# Notes on a minibinder facing a tryptophan and an acidic loop

## The site and the starting design

A tryptophan with an aspartate two residues further along the chain is the most distinctive feature of this site. The pair offers a binder a broad aromatic surface right next to a negative charge, so a side chain that suits one may not suit the other. The target is a probable zinc-binding domain-containing protein from Pseudoalteromonas, and the sequence shown may be only one domain of it. Everything below, structures and binding effects alike, was computed; nothing was measured in a laboratory.

Target sequence: MYLNHPRYGDIPIITNTSSTIEAIENAHWRYSSLKYFPNTVILADIKKQNYAIYPRALYVDIEEKCGTCSKAFIFFAQEQQYWFEILGFWVDSHCTHCFECRKHARYILTLRKRYDMLTSLANKTSSEKTQRKELANTLYCLGIIKNINKVNG

Starting minibinder, 89 residues: SPMIDYVVKIIKKYMKDQGVKNVDEFEKEFRKALEKAVEEAEGDEISEESLDEIADIVRKYGPGTLSEKQVDLVILHVRMEFKEYRRQQ

Computed backbone of the complex, before any changes:
């Protein structure tokens, strides 16, 4: 039913932490408008969070629909803990895309950054000119670059 | 905008928790100022002028015990929510 996350799987991760629905929905303002799994609670270490007024007091597994592929996935409480306590993402950040679509987007961004870097070089080696053209062709085929002259030029 | 609705909801709750009596009037004025700030913003930052206007609204409705540190927290929240909103666009 849910898309697989290579680290957390494809089903809710049941925990031994019990919380009422009221406690869950008071823990973060977004939770009352989301479809979540009540028996998946992880208590947060709010001292590690990047927030201004209200921390996120706990995490729960959240059912989401990917903004790119439209398939259902789980934004896992364990991934939220990593985002907000280790990576320091702003506490109101939300996951809108499944793992595979996020992975693909990062791949595209990497190609785009390399292409932009090569394009900005004033004096390119023959190898760099070839690499830039290969990247331009790849980006054109992926629909990221719309101007065929950038591929041929 | 969903971002504006969320920011208004959070800041209204905060002001109510701080003892603001006229929360509905605060909400209307705050929402209007935030909408203007978002419309006028360039890139991922709200102008300092717009943030000053929002801060003045918070001071106008805040109880006498509301500190400048608490005003700064509201402004930080607004700034960070807008930055996150633009990052996702």
């Amino acid at each position: 039913m849910y898309l697989n996350h290579p680290r957390y799987g494809d089903i809710p991760i049941i925990t031994n932490t019990s919380s009422t629905i009221e406690a869950i929905e008071n823990a973060h303002w977004r939770y009352s408008s989301l479809k979540y799994f009540p028996n998946t609670v992880i208590l947060a270490d709010i001292k590690k969070q990047n927030y201004a007024i209200y921390p996120r007091a706990l995490y729960v597994d959240i059912e989401e629909k990917c903004g790119t592929c439209s398939k259902a996935f789980i934004f896992f409480a364990q991934e939220q803990q990593y985002w907000f306590e280790i990576l320091g993402f702003w506490v109101d950040s939300h996951c809108t895309h499944c793992f595979e679509c996020r992975k693909h987007a990062r791949y595209i961004l990497t190609l785009r950054k390399r292409y932009d870097m090569l394009t900005s070089l004033a004096n390119k080696t023959s190898s760099e000119k070839t690499q830039r053209k290969e990247l331009a062709n790849t980006l054109y085929c992926l629909g990221i670059i719309k101007n065929i002259n950038k591929v041929n030029g | 905008s969903p971002m504006i609705d969320y920011v208004v909801k959070i800041i209204k709750k905060y002001m109510k928790d701080q003892g603001v009596k006229n929360v509905d009037e605060f909400e209307k004025e705050f929402r209007k100022a935030l909408e203007k700030a978002v419309e006028e913003a360039e890139g991922d930052e709200i102008s300092e002028e717009s943030l000053d206007e929002i801060a003045d609204i918070v001071r106008k409705y805040g109880p006498g015990t509301l500190s400048e540190k608490q005003v700064d927290l509201v402004i930080l929240h607004v700034r960070m929510e807008f930055k996150e909103y633009r990052r996702q666009q």

The tryptophan is target Trp90 and the aspartate is target Asp92. Target Ser93 and His94 follow in the same loop. Elsewhere on the site, target loops present Trp29, Ala52, Ile53 and Tyr54. The surface is therefore largely aromatic and greasy, with a polar, acidic edge.

The binder met it with two helices. From helix 1, binder Tyr6 lay against target Trp29, Ile10 against target Tyr54, and Tyr14 against target Ile53, while Asp17 hydrogen-bonded to target Tyr54. From helix 4, Leu76 covered target Ala52, His77 touched target Ile53 and Trp90, and Met80 rested on target Trp90. Further along that helix, Glu81 hydrogen-bonded to target Trp90 and Glu84 to target Ser93. This design was the first parent.

## Helix 4, from Ala52 to Ser93

The first mutant carried Leu73Ile, on the binder's helix 4. It ranked worse than the parent in the predictions. Leu73 had only grazed target Ala52 and Ile53, and with isoleucine the model no longer placed this residue with any confidence. Both side chains are greasy and equal in size, so the difference probably lies in their shape, though the contacts do not settle it. The parent kept Leu73.

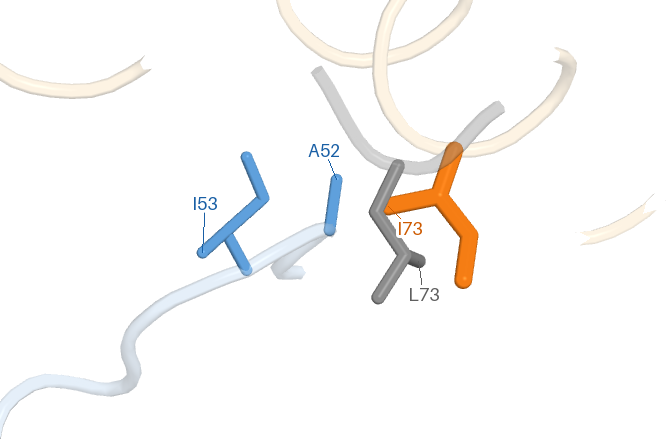
Close-up of Leu73Ile, with the old side chain in gray, the new one in orange, and target Ala52 and Ile53 in blue. Only one of the repeated predictions is pictured each time, with dashes for its possible hydrogen bonds; only those that persist from model to model count as bonds in the text.

Next came Glu81Ile, at a helix 4 position facing target Trp90 and Asp92. The predicted effect was strongly negative. In the parent, Glu81 hydrogen-bonded to target Trp90 and lay against both Trp90 and Asp92, even though its own negative charge sat close to that of Asp92. Isoleucine has no polar group in its side chain to replace the hydrogen bond, which probably contributed to the loss, and the mutant had no reliable modelled placement. Glu81 stayed.

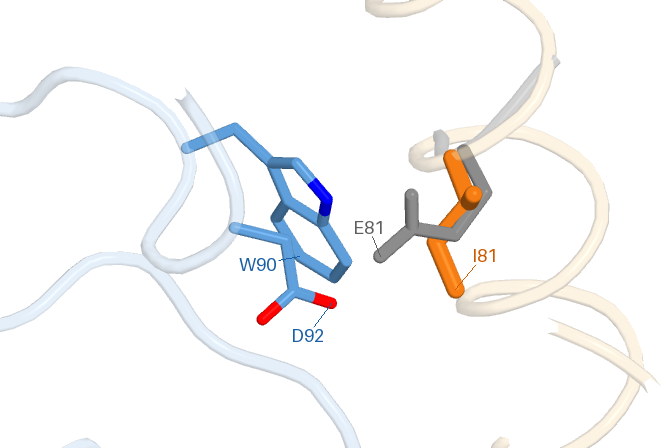
Close-up of Glu81Ile, laid onto the earlier design's pose, with target Trp90 and Asp92.

Glu81Leu was then made from the same parent. The modelled interaction became much weaker. The lost contacts were those just described: the hydrogen bond to target Trp90 and the packing on target Trp90 and Asp92. Leucine, like isoleucine, is greasy and cannot form that bond, and again the model could not settle on a position for it. The parent was unchanged.

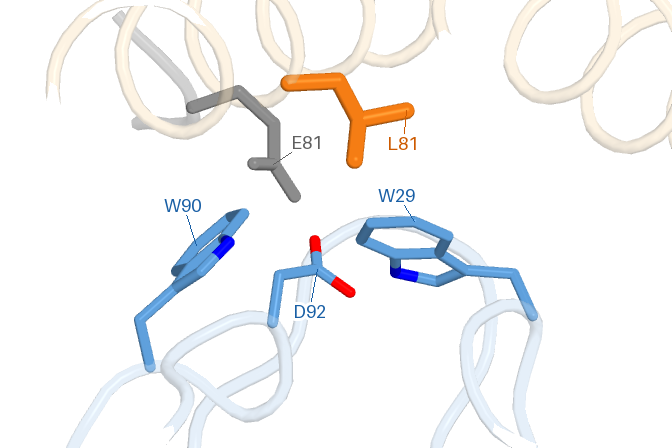
Close-up of Glu81Leu, with target Trp29, Trp90 and Asp92.

The mutation Glu81Asp kept the acid but shortened the side chain. This mutant ranked better than the parent. Asp81 retained the hydrogen bond to target Trp90 and the contact with target Asp92, while direct packing on Trp90 was no longer seen. Binder Leu73 now rested properly on target Ala52. The shorter acid may simply fit this spot better; relief from charge repulsion is not a safe explanation, because the like charge remained close to Asp92. Glu81Asp was carried forward, and this mutant became the parent.

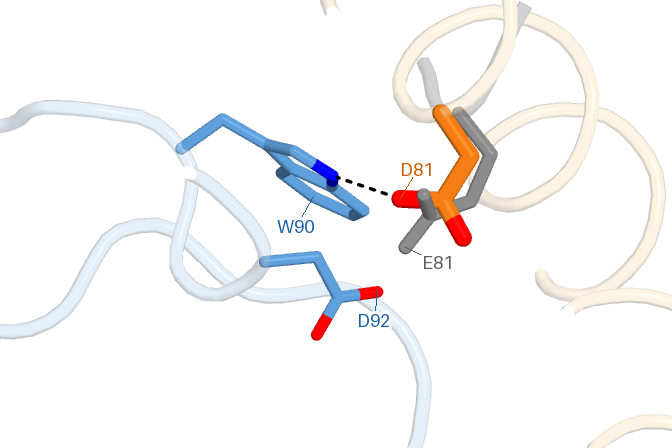
Close-up of Glu81Asp, with target Trp90 and Asp92.

Glu84Lys changed a residue one helical turn further along. Predicted affinity decreased sharply. Glu84 had hydrogen-bonded to target Ser93 and packed against it, and the lysine mutant offered no trustworthy arrangement in which those contacts survived. The swap reversed the charge and removed the acidic group that had engaged the serine, a likely part of the cost. Nearby target Asp92 might have seemed to invite a positive charge, but its presence did not rescue this mutant. The parent kept Glu84.

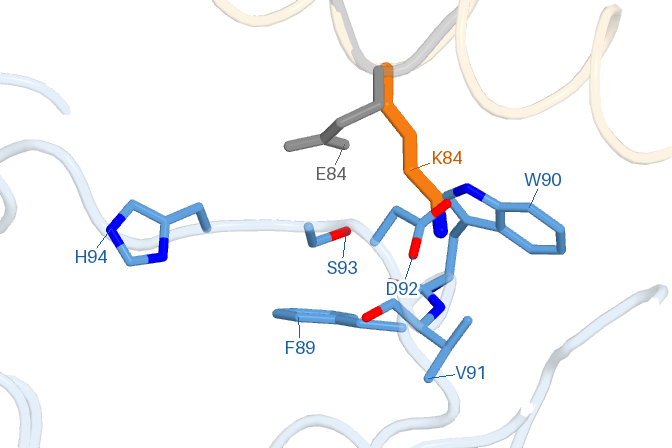
Close-up of Glu84Lys, laid onto the earlier design's pose, with target Phe89, Trp90, Val91, Asp92, Ser93 and His94.

## Helix 1 against Ile53 and Tyr54

Attention moved to the binder's helix 1 with Asp17Pro. The modelled interface deteriorated badly. Asp17 had made a hydrogen bond to target Tyr54, and after the mutation the model was unsure where the residue belonged. Proline's side chain has no polar group with which to remake that bond, which is one probable reason for the fall. Asp17 remained in the parent.

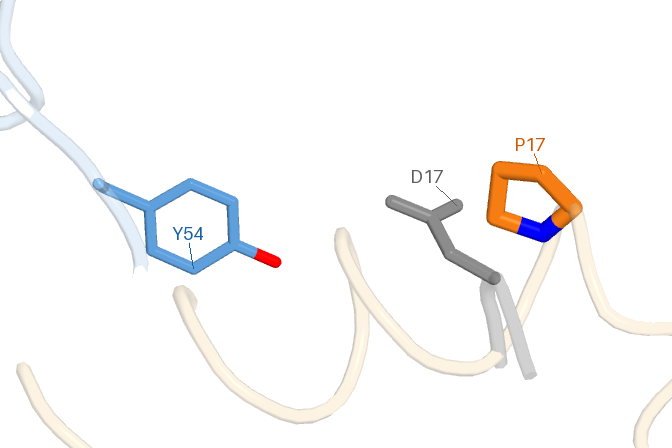
Close-up of Asp17Pro, with target Tyr54.

Tyr14Leu came next, also on helix 1. It ranked far worse than the parent. In that parent, binder Tyr14 lay against both target Ile53 and target Tyr54. Leucine is greasy too, but it is smaller and lacks an aromatic ring, so it probably could not cover the same surface; its predicted position was not dependable. Tyr14 was retained.

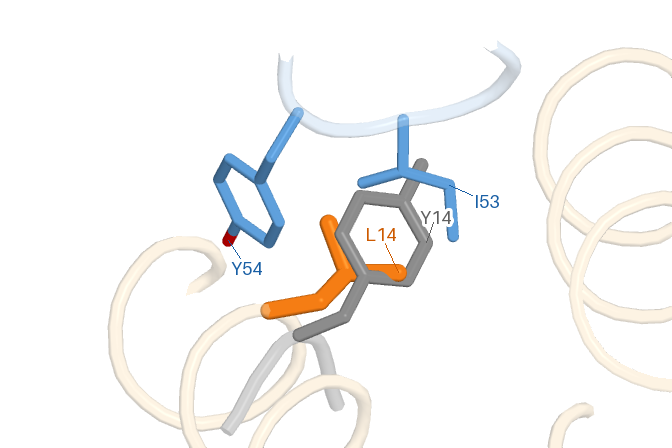
Close-up of Tyr14Leu, with target Ile53 and Tyr54.

## The two tryptophans, Trp90 and Trp29

Back on helix 4, Met80Phe put an aromatic ring against target Trp90. The mutant ranked worse. Yet Phe80 still packed on Trp90, as Met80 had, and binder His77 gained a contact with the same tryptophan. Judged by contacts alone, nothing was missing, so they do not explain the result. Phenylalanine's rigid ring may be harder to accommodate than methionine's flexible chain. The parent went on with Met80.

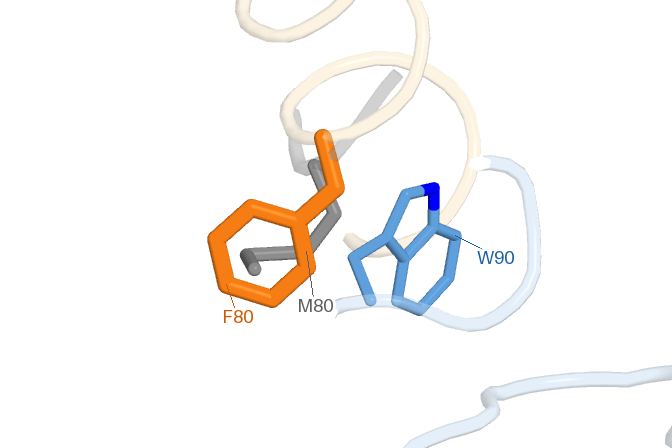
Close-up of Met80Phe, with target Trp90.

Tyr6Asn replaced a large aromatic residue on helix 1 with a small polar one. The predicted effect was positive. Tyr6 had packed on target Trp29, and Asn6 still did, despite its smaller size. Binder His77 also picked up packing on target Trp90. It appears that this edge of the site does not need a full aromatic ring, although the contacts do not show why asparagine should be preferred. The mutation was kept, giving a parent with Tyr6Asn/Glu81Asp.

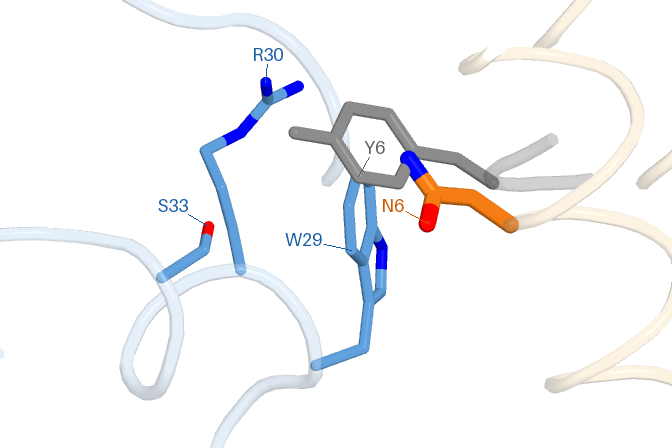
Close-up of Tyr6Asn, with target Trp29, Arg30 and Ser33.

## Tyr54 and Trp90 in the new parent

Asp17Arg tested a long, positively charged side chain opposite target Tyr54. The modelled interaction became far weaker. The parent's hydrogen bond from Asp17 to Tyr54 had no confident replacement in the mutant. As with proline at this position, the acidic group was gone, and the reversed charge probably did not suit the surroundings. Asp17 stayed in place.

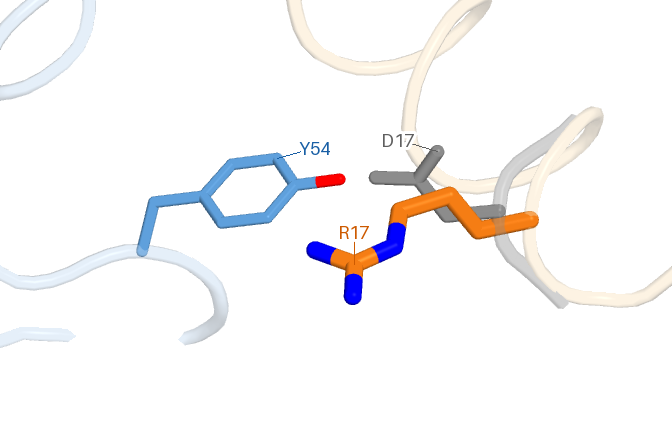
Close-up of Asp17Arg, laid onto the earlier design's pose, with target Tyr54.

Met80Ser exchanged methionine for a much smaller, polar residue. Predicted affinity decreased by a large margin. Ser80 still touched target Trp90, but binder Leu73 lost its packing on target Ala52. Serine offers far less greasy surface than methionine to an aromatic partner, which may account for some of the drop. Met80 was not replaced.

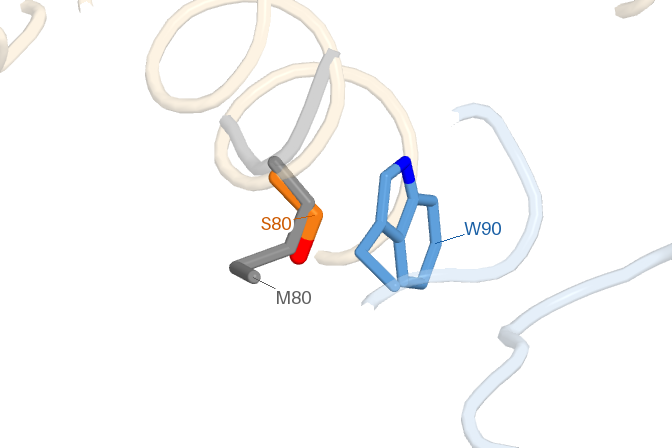
Close-up of Met80Ser, with target Trp90.

Met80Phe was then made again, this time in the parent that carried Asn6. Here it ranked far worse, a larger penalty than the same mutation had brought before Tyr6Asn was added. Phe80 once more packed on target Trp90, just as Met80 did, so the contacts again gave no explanation. The bulk and stiffness of the ring remain possible causes. The two results agree in direction but differ in size, a reminder that a mutation's predicted effect depends on the design around it. The parent still had Met80.

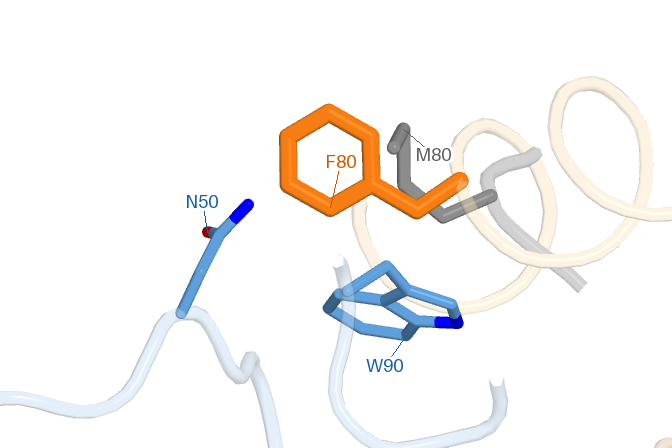
Close-up of Met80Phe in the later parent, with target Asn50 and Trp90.

## Between Ile53 and Ser93

His77Gln, on helix 4, swapped one polar side chain for another without a ring. The modelled interface improved. His77 had packed on target Ile53 and Trp90; Gln77 kept both contacts and added a hydrogen bond to target Asp92. That extra bond is a plausible reason for the gain, since glutamine's uncharged amide can pair with an acid. The mutation was carried forward, and the parent now held Tyr6Asn/His77Gln/Glu81Asp.

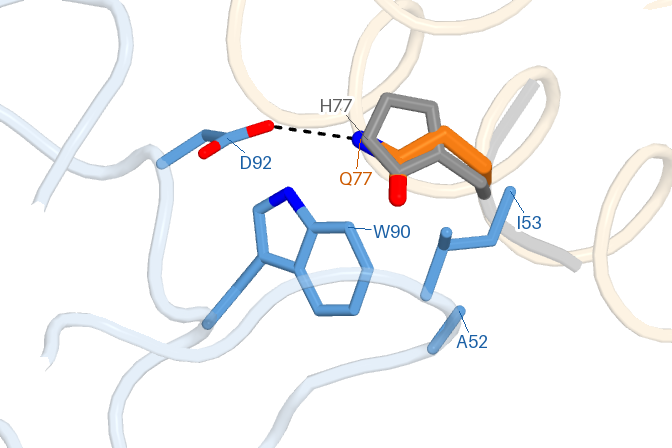
Close-up of His77Gln, with target Ala52, Ile53, Trp90 and Asp92.

Glu84Phe returned to the residue facing target Ser93. This mutant ranked worse than the parent. Phe84 still packed on Ser93, but the hydrogen bond made by Glu84 was gone. A greasy ring cannot replace that polar link, which probably explains part of the loss. Glu84 was kept.

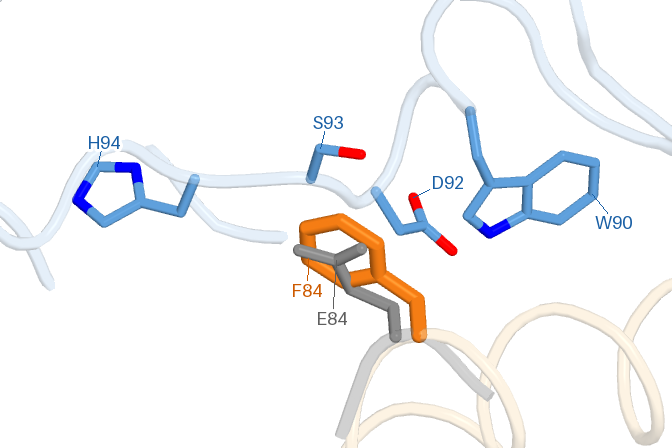
Close-up of Glu84Phe, with target Trp90, Asp92, Ser93 and His94.

## Ile11 and Thr65

Ile11Val trimmed a greasy side chain on helix 1. Its predicted rank was essentially level with the parent's. Ile11 had made only slight contact with target Ile53, and Val11 did the same, so a small change in size probably had little to act on. The parent was left as it was.

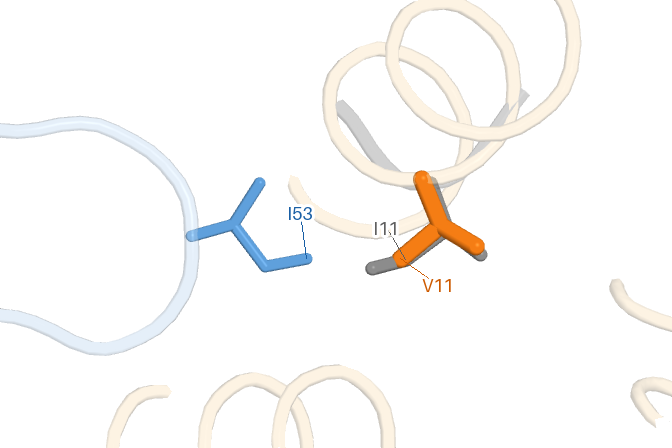
Close-up of Ile11Val, with target Ile53.

Thr65Val altered a residue in a binder loop. The predicted effect was neutral. Neither threonine nor valine had a lasting contact with the target, which fits the absence of any clear change. The mutation was not carried forward.

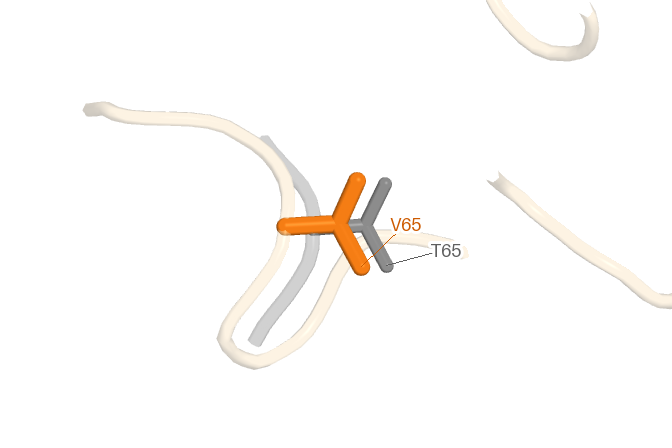
Close-up of Thr65Val, with no target residue close enough to be drawn.

## The resulting design

The best design overall was therefore the parent carrying Tyr6Asn/His77Gln/Glu81Asp. It ranked far better than the starting design, and its predicted interface was confident.

Final sequence: SPMIDNVVKIIKKYMKDQGVKNVDEFEKEFRKALEKAVEEAEGDEISEESLDEIADIVRKYGPGTLSEKQVDLVILQVRMDFKEYRRQQ

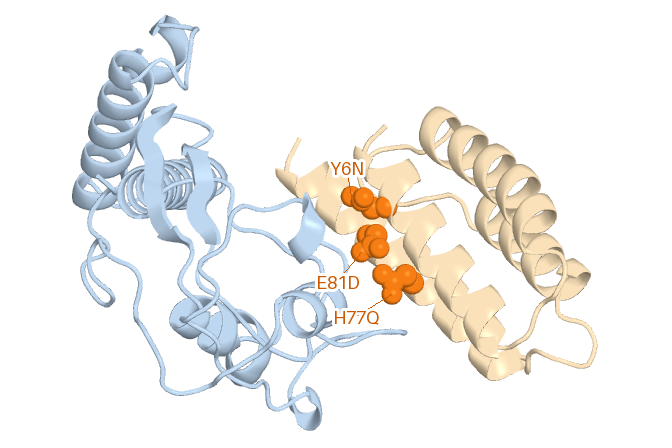
The whole final complex, with the target in pale blue, the binder in pale orange, and the side chains that differ from the start as orange spheres.

## What this target wants from a binder

The predictions favor a binder whose two helices divide the work. On helix 1, Tyr14 should keep its large aromatic side chain against target Ile53 and Tyr54, and Asp17 should keep its acid for the hydrogen bond to Tyr54. Proline and arginine both failed badly there in the modelling. At position 6, beside target Trp29, small and polar was favored over a large ring.

On helix 4, the predictions favor a flexible, greasy methionine at position 80 against target Trp90; phenylalanine and serine both ranked lower, even though each still touched the tryptophan. Leucine was preferred to isoleucine at position 73, near target Ala52. Position 77 favored glutamine, which could reach target Asp92 while still covering Ile53 and Trp90.

The acidic edge needs more care than a simple rule of opposite charges would suggest. Position 81 favored a short acid that hydrogen-bonds to target Trp90, despite the negative charge of Asp92 nearby, and greasy replacements were heavily penalized. Position 84 favored glutamate, bonded to target Ser93, over lysine or phenylalanine.

Some of the interface remains untested. Binder Ile10, Lys13, Leu76 and Gln88 also contact the target in the final model, but none was varied, so their importance is only suggested. Each favorable mutation was judged in the parent of its moment, and the repeated Met80Phe shows that such effects can shift as the rest of the design changes.